Biochemist: The target is the ribosomal processing cysteine protease Prp from a Bacillota bacterium, possibly one domain of it: MLGYRIHQRLIISATFVEKNGKFISLEVNGHAGSGPYGHDLVCAAVSGILLGGLNNLQDGDQNYKSEVKEGHVYLEALKEVSEHDYIVLETIEKQIESVASSYPKNVRLERKHK
The starting binder is a 66-residue minibinder: FDKVALTVIFAKAVVSQMETVEEAERALEAIKRAQAHRLTPEQLRELERRHAEILEEFREELRRAQ

Structure prediction before any mutation:
């Protein structure tokens, strides 16, 4: 049976970057693959959080530079984010943190302060 | 952001949890319906194309799993 899976390479890594207390960027890397149970579920949770959260940002195309593709979601503020958007981004971070706390083998969250 | 691309990423992850083609079809339709008001007609057509691809890939995976 060709069923032996290598699970270590199916980790979702989320990185939030701030400078002087202001949001700079969010990057989420990870693979939807033939991963084990748990990884695909976690991919659904994280991508759902991003989809809902990013849909709630104001004037997204004008205020943010973004890249979205399988295994890579990147969002960078082009201007100082509004109070509304800061709350949305903070909510995304807290929700991803909750997923990482529940599934530490599958999701890692990092905060960087520049 | 690329709304279609992120919806597809989410849809693939959701479908990967399904056991039957019927479940996958229902999930994809529900996801499309939830996002439709945020998409232009052109984006919606692209999402439908991508959902069809996801479903076909899912069918193939089921066949390989016997």
């Amino acid at each position: 049976m060709l069923g032996y899976r290598i699970h270590q390479r199916l980790i979702i890594s989320a990185t939030f970057v701030e400078k002087n207390g202001k949001f700079i960027s969010l990057e989420v890397n990870g693979h939807a693959g033939s991963g084990p149970y748990g990884h695909d579920l976690v991919c659904a949770a994280v991508s759902g959080i991003l989809l809902g959260g990013l849909n709630n940002l104001q004037d997204g195309d004008q205020n943010y530079k973004s890249e979205v593709k399988e295994g890579h979601v990147y969002l960078e503020a082009l201007k100082e984010v509004s109070e509304h958007d800061y709350i949305v981004l903070e909510t995304i971070e807290k929700q991803i943190e909750s997923v990482a706390s529940s599934y530490p083998k599958n999701v890692r969250l990092e905060r960087k302060h520049k | 952001f690329d709304k279609v691309a992120l919806t597809v990423i989410f849809a693939k992850a959701v479908v990967s949890q399904m056991e039957t083609v019927e479940e996958a079809e229902r999930a994809l339709e529900a996801i499309k319906r939830a996002q439709a008001h945020r998409l232009t007609p052109e984006q919606l057509r692209e999402l439908e194309r991508r959902h069809a691809e996801i479903l076909e890939e899912f069918r193939e995976e089921l066949r390989r799993a016997q």
Where on the target does it sit?

Structural biologist: Mostly on helical surface. Target Leu50, Leu51 and Leu54, with Val68 from a neighbouring strand, make a greasy patch. Around it lie polar or charged residues: Asp40, Ser47, Asn55, Asp61, Lys69 and Glu70. The binder's first helix does most of the work. Its Leu6 packs against Leu50, Leu51 and Val68, while Lys12 forms a salt bridge with Glu70. Phe1 sits in the loop before that helix, and Gln35 and Arg38 reach the target from the second helix. The structures and the outcomes here all come from computation, not from experiments, so whether any of these designs really binds is unknown.

Biochemist: Trial 1 takes the starting design as the reference and makes one mutation in the loop before helix 1, D2Y. What happens?

Structural biologist: Predicted affinity falls sharply, and the reference stays as it was. Asp2 makes only light contact with target Ser66 and Val68. With Tyr2, the model can't place the binder with confidence, so there are no new contacts to read. A plausible reason is size: a large aromatic ring replaces a small acid at the edge of the site.

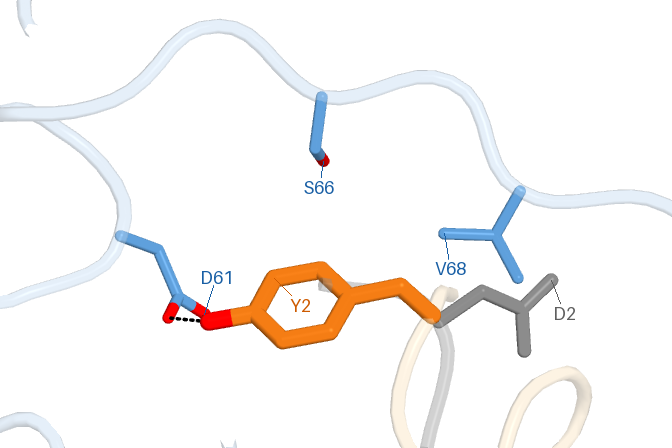
Close-up of D2Y, with the old side chain in gray, the new one in orange and target residues Asp61, Ser66 and Val68 in blue. Throughout, dashed lines are the polar contacts of just the one model drawn; only those that persist from model to model count as bonds in the text.

Biochemist: Trial 2 pairs I9M in helix 1 with R38M in helix 2. How does the pair do?

Structural biologist: It is predicted to bind much worse, so the reference is unchanged. Ile9 packs on target Lys69 and Glu70. Arg38 packs on Asn55 and its side chain hydrogen-bonds to that residue's backbone. The double mutant yields no placement the model trusts, and the pair alone can't say which change is responsible.

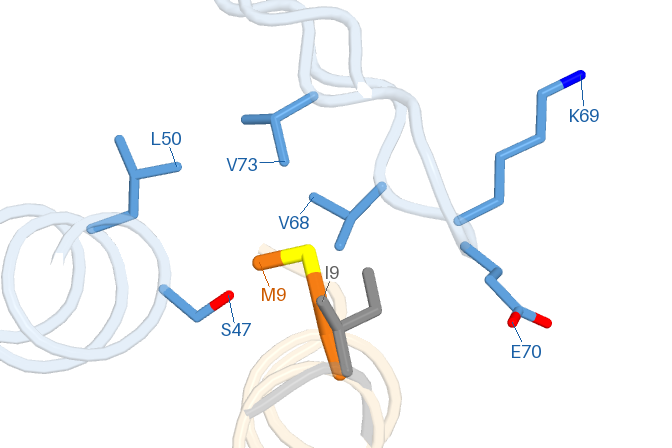
Close-up of I9M, with target residues Ser47, Leu50, Val68, Lys69, Glu70 and Val73.

Biochemist: Trial 3 is L6D, in the middle of the greasy patch. Does the target accept it?

Structural biologist: By the model, this binder is far less likely to bind, and the mutation is dropped. Leu6 covers target Leu50, Leu51 and Val68, and with Asp6 the predicted pose is no longer reliable. The likely reason is charge: an acid gains little from nonpolar neighbours and pays to leave water.

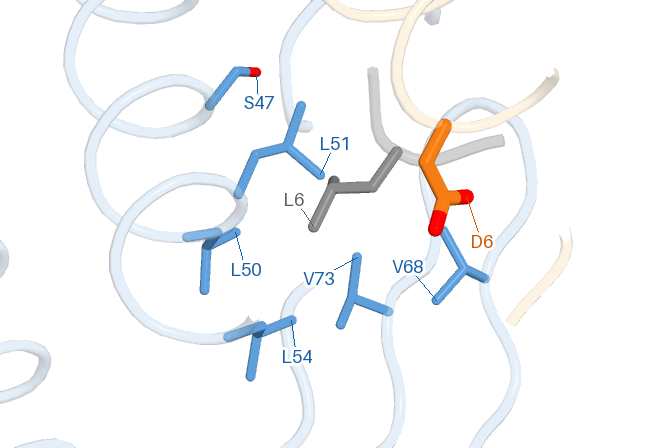
Close-up of L6D, with target residues Ser47, Leu50, Leu51, Leu54, Val68 and Val73.

Biochemist: Trial 4 makes R38M by itself. What does that show?

Structural biologist: R38M alone is expected to hurt badly, and the reference holds. So this mutation is enough to spoil the prediction, though I9M remains unjudged. Arg38 had both packing and a hydrogen bond at target Asn55, and Met38 leaves the model without a dependable pose. Perhaps a nonpolar side chain simply suits this polar spot poorly.

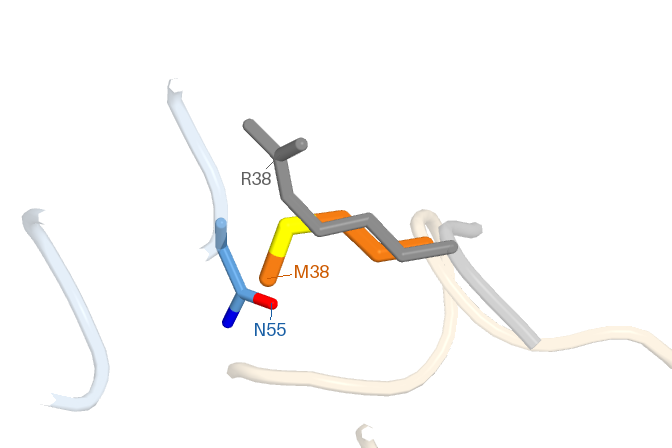
Close-up of R38M, with target residue Asn55.

Biochemist: Trial 5 is A5F, near the start of helix 1. How does it fare?

Structural biologist: Predicted affinity drops a long way, so Ala5 stays. That small side chain rests on target Val68. Once Phe5 replaces it, the model loses confidence in where the binder sits. I'd infer that a bulky, rigid ring has too little room there.

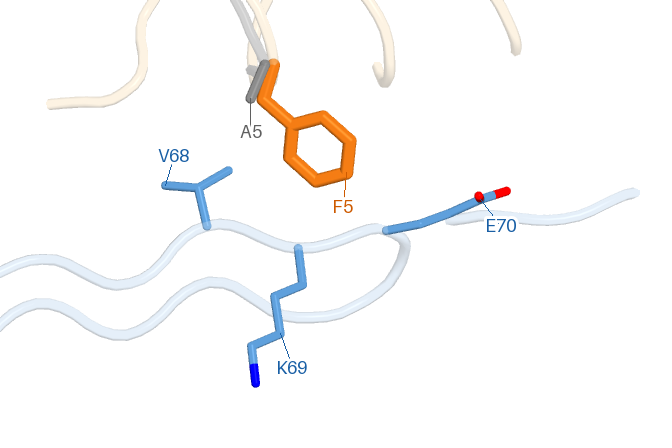
Close-up of A5F, with target residues Val68, Lys69 and Glu70.

Biochemist: Trial 6 brings in two histidines, F10H in helix 1 and R38H in helix 2. What is the outcome?

Structural biologist: The pair is predicted to bind better, and it becomes the new reference. Phe10 only packed, on target Ser47, Gly48 and Leu51. His10 still touches those residues, adds Ala44, and hydrogen-bonds to Ser47 and to the backbone of Ala44 and Gly48. His38 keeps the packing on Asn55 but not Arg38's hydrogen bond. The gain may come from His10 being polar as well as aromatic, but the two mutations were not separated.

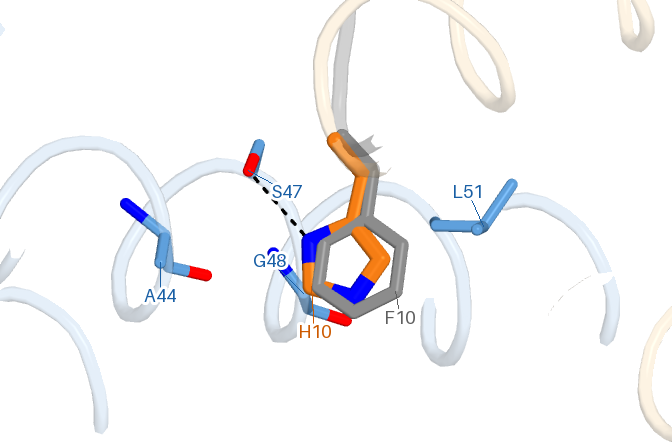
Close-up of F10H, with target residues Ala44, Ser47, Gly48 and Leu51.

Biochemist: Trial 7 adds M18A to that design. Residue 18 is in a loop. Does it matter?

Structural biologist: It is expected to help, and Ala18 is carried forward. Yet neither Met18 nor Ala18 holds a steady contact with the target, so the interface doesn't explain the gain. An effect within the binder itself is possible, but nothing here shows it.

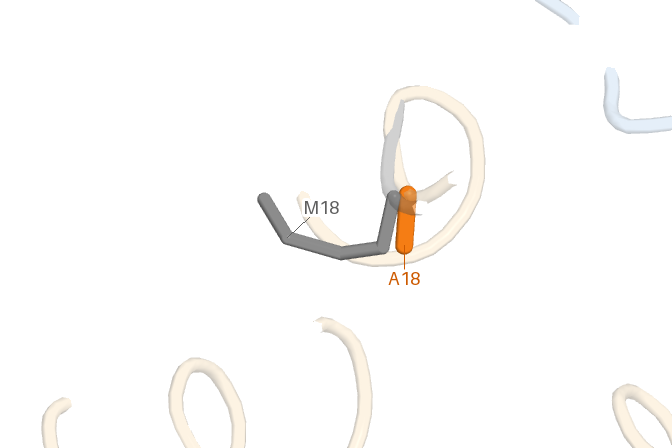
Close-up of M18A, where no target residue is close enough to be drawn.

Biochemist: Trial 8 combines D2S in the loop with V14G in helix 1. Where does that lead?

Structural biologist: To a much lower predicted affinity, so neither mutation is kept. Asp2 grazes target Ser66 and Val68, and Val14 grazes Ala44. With both changed, the binder has no trustworthy placement. One mutation removes a charge and the other a whole side chain, and the trial can't tell which does the damage.

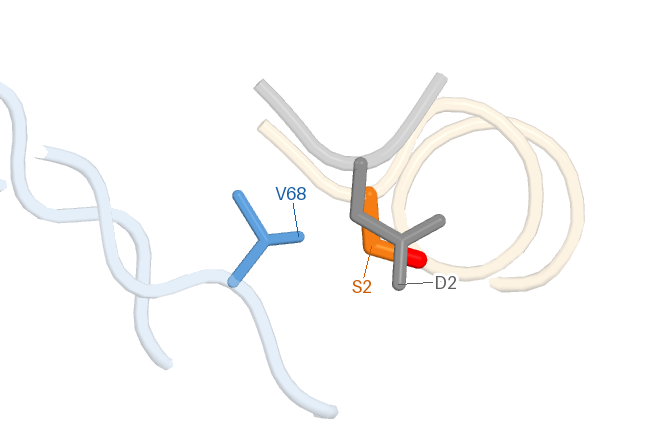
Close-up of D2S, with target residue Val68.

Biochemist: Trial 9 goes back to the greasy patch with L6F, so the side chain stays nonpolar. Is that enough?

Structural biologist: No, the model expects far weaker binding, and Leu6 remains. This time the pose is clear. Phe6 still packs on target Leu50, Leu51 and Val68, and it also reaches Ser47 and Val73. More contact has not meant a better prediction. The ring may be too big for the space leucine fills.

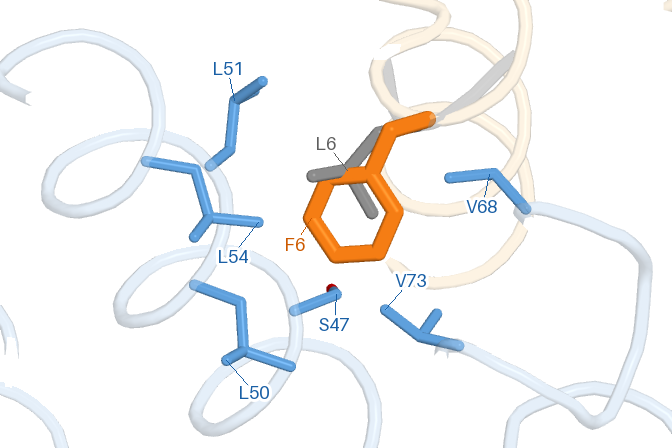
Close-up of L6F, with target residues Ser47, Leu50, Leu51, Leu54, Val68 and Val73.

Biochemist: Trial 10 is Q35W in helix 2. What does the larger side chain do?

Structural biologist: Predicted affinity hardly moves, so the reference is kept. Gln35 packs on target Leu51 and hydrogen-bonds to Asn55. Trp35 gives up that bond but packs on Leu51, Gly52 and Asn55. Added aromatic surface may roughly repay the lost polar contact.

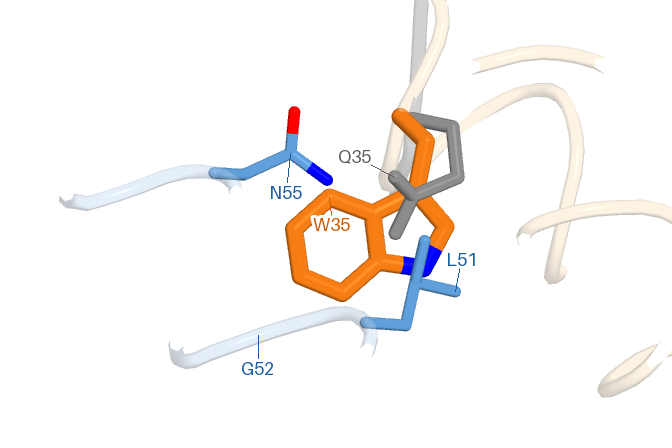
Close-up of Q35W, with target residues Leu51, Gly52 and Asn55.

Biochemist: Trial 11 makes two changes in helix 1, T7I and Q17S. Do they improve on the reference?

Structural biologist: They are predicted to make binding worse, and both are set aside. Ile7 packs on target Leu51 more firmly than Thr7 did, and His10 gains packing on Ala44. Against that, Gln17 had light contacts running from Tyr37 to Leu41, and Ser17 has no lasting ones. The shorter side chain at 17 may be the cost, although the paired design leaves that unproven.

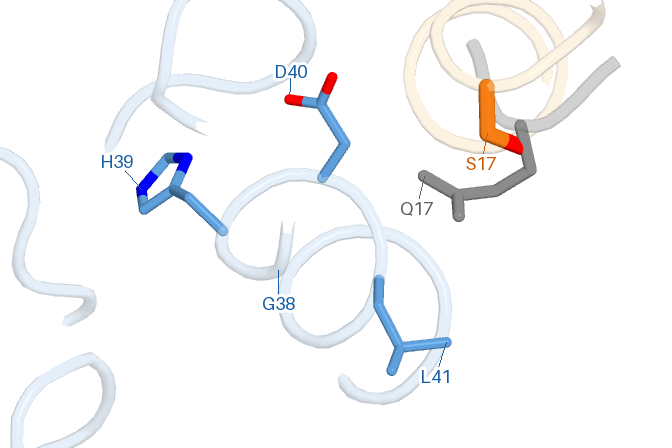
Close-up of Q17S, with target residues Gly38, His39, Asp40 and Leu41.

Biochemist: Trial 12 is I9E, which puts an acid near target Lys69 and Glu70. Which neighbour wins?

Structural biologist: The model makes this design less likely to bind, and Ile9 stays. Glu9 keeps its packing on Glu70 and gains a hydrogen bond to the backbone of Gly71, but it loses the packing on Lys69. The salt bridge between binder Lys12 and target Glu70 disappears too. A second negative charge beside Glu70 is a likely reason.

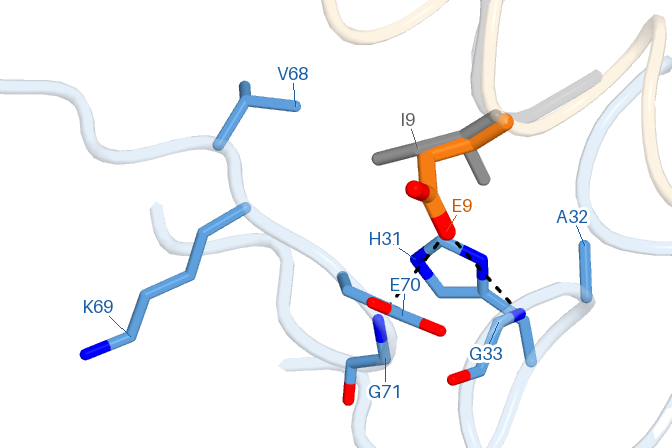
Close-up of I9E, with target residues His31, Ala32, Gly33, Val68, Lys69, Glu70 and Gly71.

Biochemist: Trial 13 is A65N, near the binder's far end in helix 3. Any effect?

Structural biologist: Essentially none is predicted, and the reference doesn't change. Neither Ala65 nor Asn65 has a steady contact with the target, which fits a neutral result.

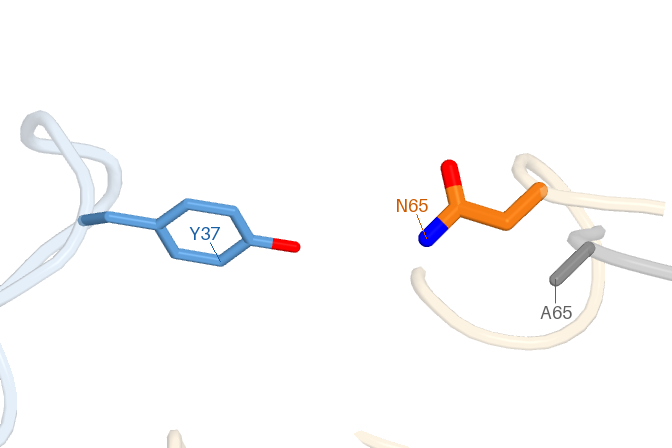
Close-up of A65N, with target residue Tyr37.

Biochemist: Trial 14 pairs Q17M in helix 1 with Q35Y in helix 2. How does this one come out?

Structural biologist: Predicted affinity rises, and the design with both mutations is the reference from here on. Met17 packs properly on target Asp40 and Leu41, where Gln17 only brushed past. Tyr35 packs on Leu51 and Gly52, giving up Gln35's hydrogen bond to Asn55. More nonpolar surface near the two leucines may be what helps, but the credit can't be divided.

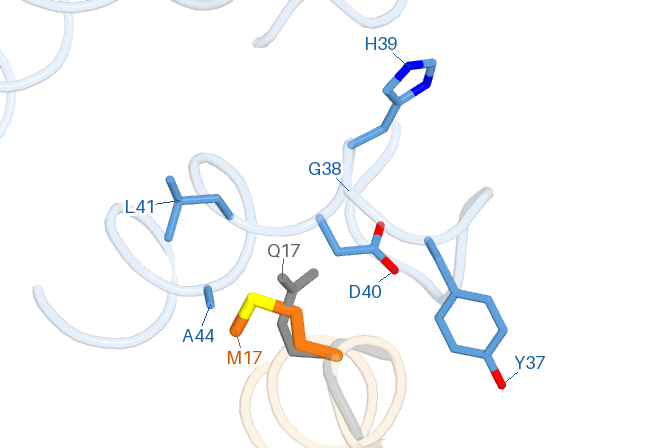
Close-up of Q17M, with target residues Tyr37, Gly38, His39, Asp40, Leu41 and Ala44.

Biochemist: Trial 15 tries A5M together with M17L, both in helix 1. Is there more to gain?

Structural biologist: Not by this prediction, which comes out level, so Ala5 and Met17 are retained. Met5 spreads from target Val68 onto Lys69 and Glu70, while Leu17 packs on Asp40 and Leu41 just as Met17 did. The extra reach at position 5 brings no visible benefit, though one change could be masking the other.

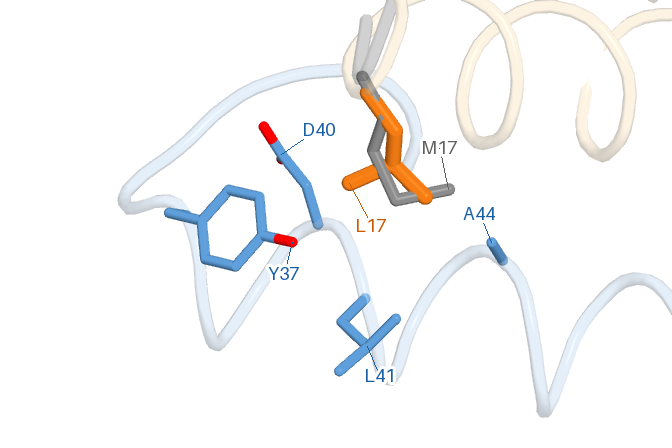
Close-up of M17L, with target residues Tyr37, Asp40, Leu41 and Ala44.

Biochemist: Trial 16 swaps similar nonpolar side chains in helix 1, L6M and I9L. Does the target notice?

Structural biologist: Strongly, since the pair is predicted to bind far worse, and the reference stands. Met6 keeps all of Leu6's contacts and adds Ser47 and Val73. Leu9 holds on to Glu70 but loses Lys69. That one lost contact seems too small to account for so large a fall, so the cause stays open.

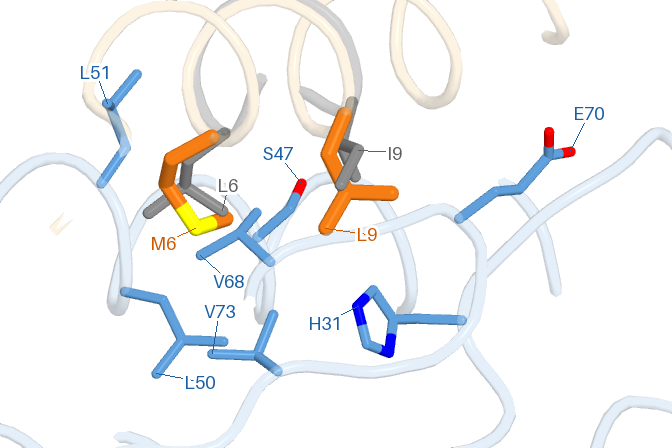
Close-up of L6M and I9L, with target residues His31, Ser47, Leu50, Leu51, Val68, Glu70 and Val73.

Biochemist: Trial 17 is A13T, in the middle of helix 1. What does the slightly larger, polar side chain do?

Structural biologist: It is expected to hurt, so Ala13 is kept. Both Ala13 and Thr13 pack on target Cys43 and Ala44. What changes is next door: binder His10 loses its hydrogen bond to the backbone of Ala44. The added bulk may be shifting the helix a little.

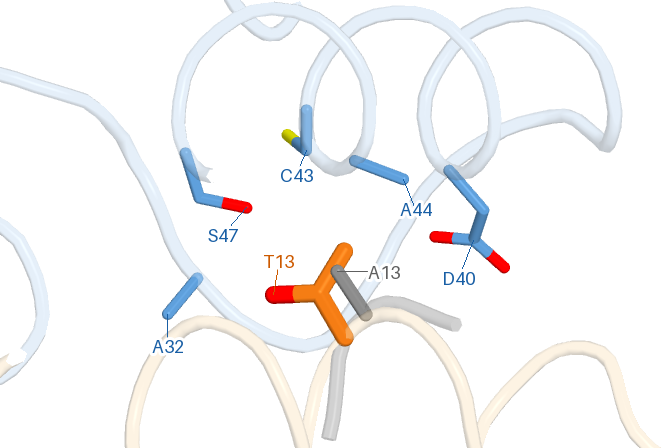
Close-up of A13T, with target residues Ala32, Asp40, Cys43, Ala44 and Ser47.

Biochemist: Trial 18 joins F1S in the leading loop to A5L in helix 1. What becomes of the binder's front end?

Structural biologist: The predicted loss is large, and neither mutation is adopted. In the reference, Phe1 packs on target Leu54, Asn55 and Val68, and its backbone hydrogen-bonds to Asp61. Ser1 keeps none of that. Leu5 still packs on Val68, Asp2 gains a hydrogen bond to Ser66 and packing on Val68, and Leu6 reaches Leu54, but these don't make up the difference. Losing a large aromatic side chain is a likely cause, with A5L's share unknown.

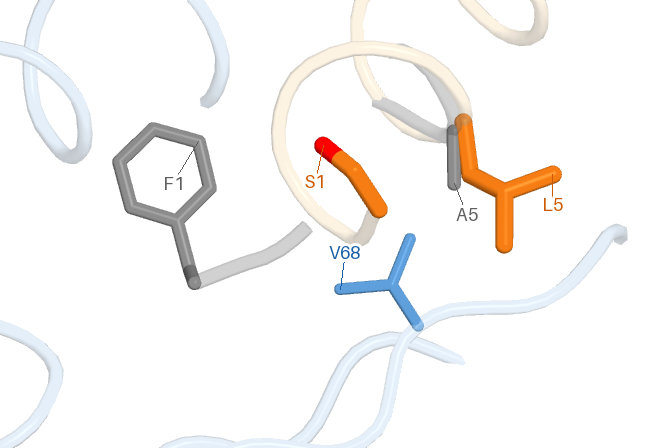
Close-up of F1S and A5L, with the old binder laid onto the new pose and target residue Val68 drawn.

Biochemist: Which design is the overall best, then?

Structural biologist: The reference set in trial 14. It carries F10H, Q17M, M18A, Q35Y and R38H, and its predicted affinity is far above the starting design's.
Best design: FDKVALTVIHAKAVVSMAETVEEAERALEAIKRAYAHHLTPEQLRELERRHAEILEEFREELRRAQ

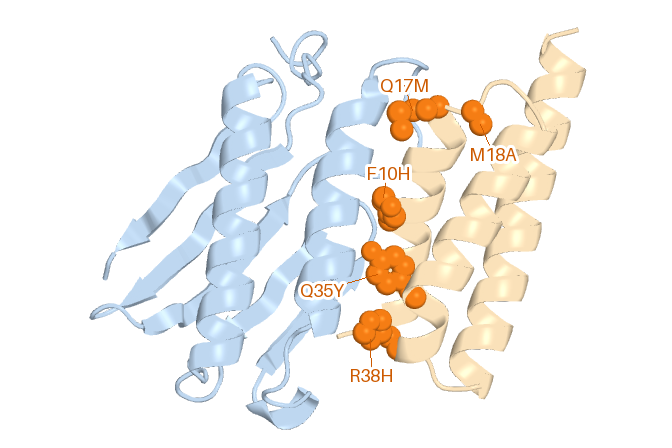
The whole complex, with the target in pale blue, the binder in pale orange and the side chains that differ from the start shown as orange spheres.

Biochemist: What does this target want from a binder?

Structural biologist: The predictions favor a nonpolar core with polar contacts around it. At position 6, leucine is the best choice seen against Leu50, Leu51 and Val68. Aspartate and phenylalanine each do much worse there, and methionine does too, though only alongside I9L. Position 1 appears to want a large aromatic side chain near Leu54, Asn55 and Val68, but its only test also changed position 5.

Biochemist: And where should side chains stay small?

Structural biologist: At 5 and 13. Phenylalanine at 5 is strongly disfavored, while methionine there, paired with M17L, is merely neutral. At 13, even threonine costs something. Position 9 favors isoleucine beside Lys69 and Glu70, and an acid there is best avoided. Lys12 goes untested, but its salt bridge with Glu70 looks worth keeping.

Biochemist: That leaves the histidines and the second helix.

Structural biologist: Histidine at 10 can pack and hydrogen-bond around Ser47, and it arrived in a better design together with His38. Near Asn55, position 38 accepts histidine in that pairing but not methionine. Position 17 seems to favor a longer nonpolar side chain, methionine or leucine, over Asp40 and Leu41. Position 35 tolerates glutamine or tryptophan about equally, and tyrosine appears in the best design. Asp2 is best left alone, as both designs that changed it fell sharply. Above all, extra contact is no guarantee: L6F touches more of the target and is still predicted to bind far worse.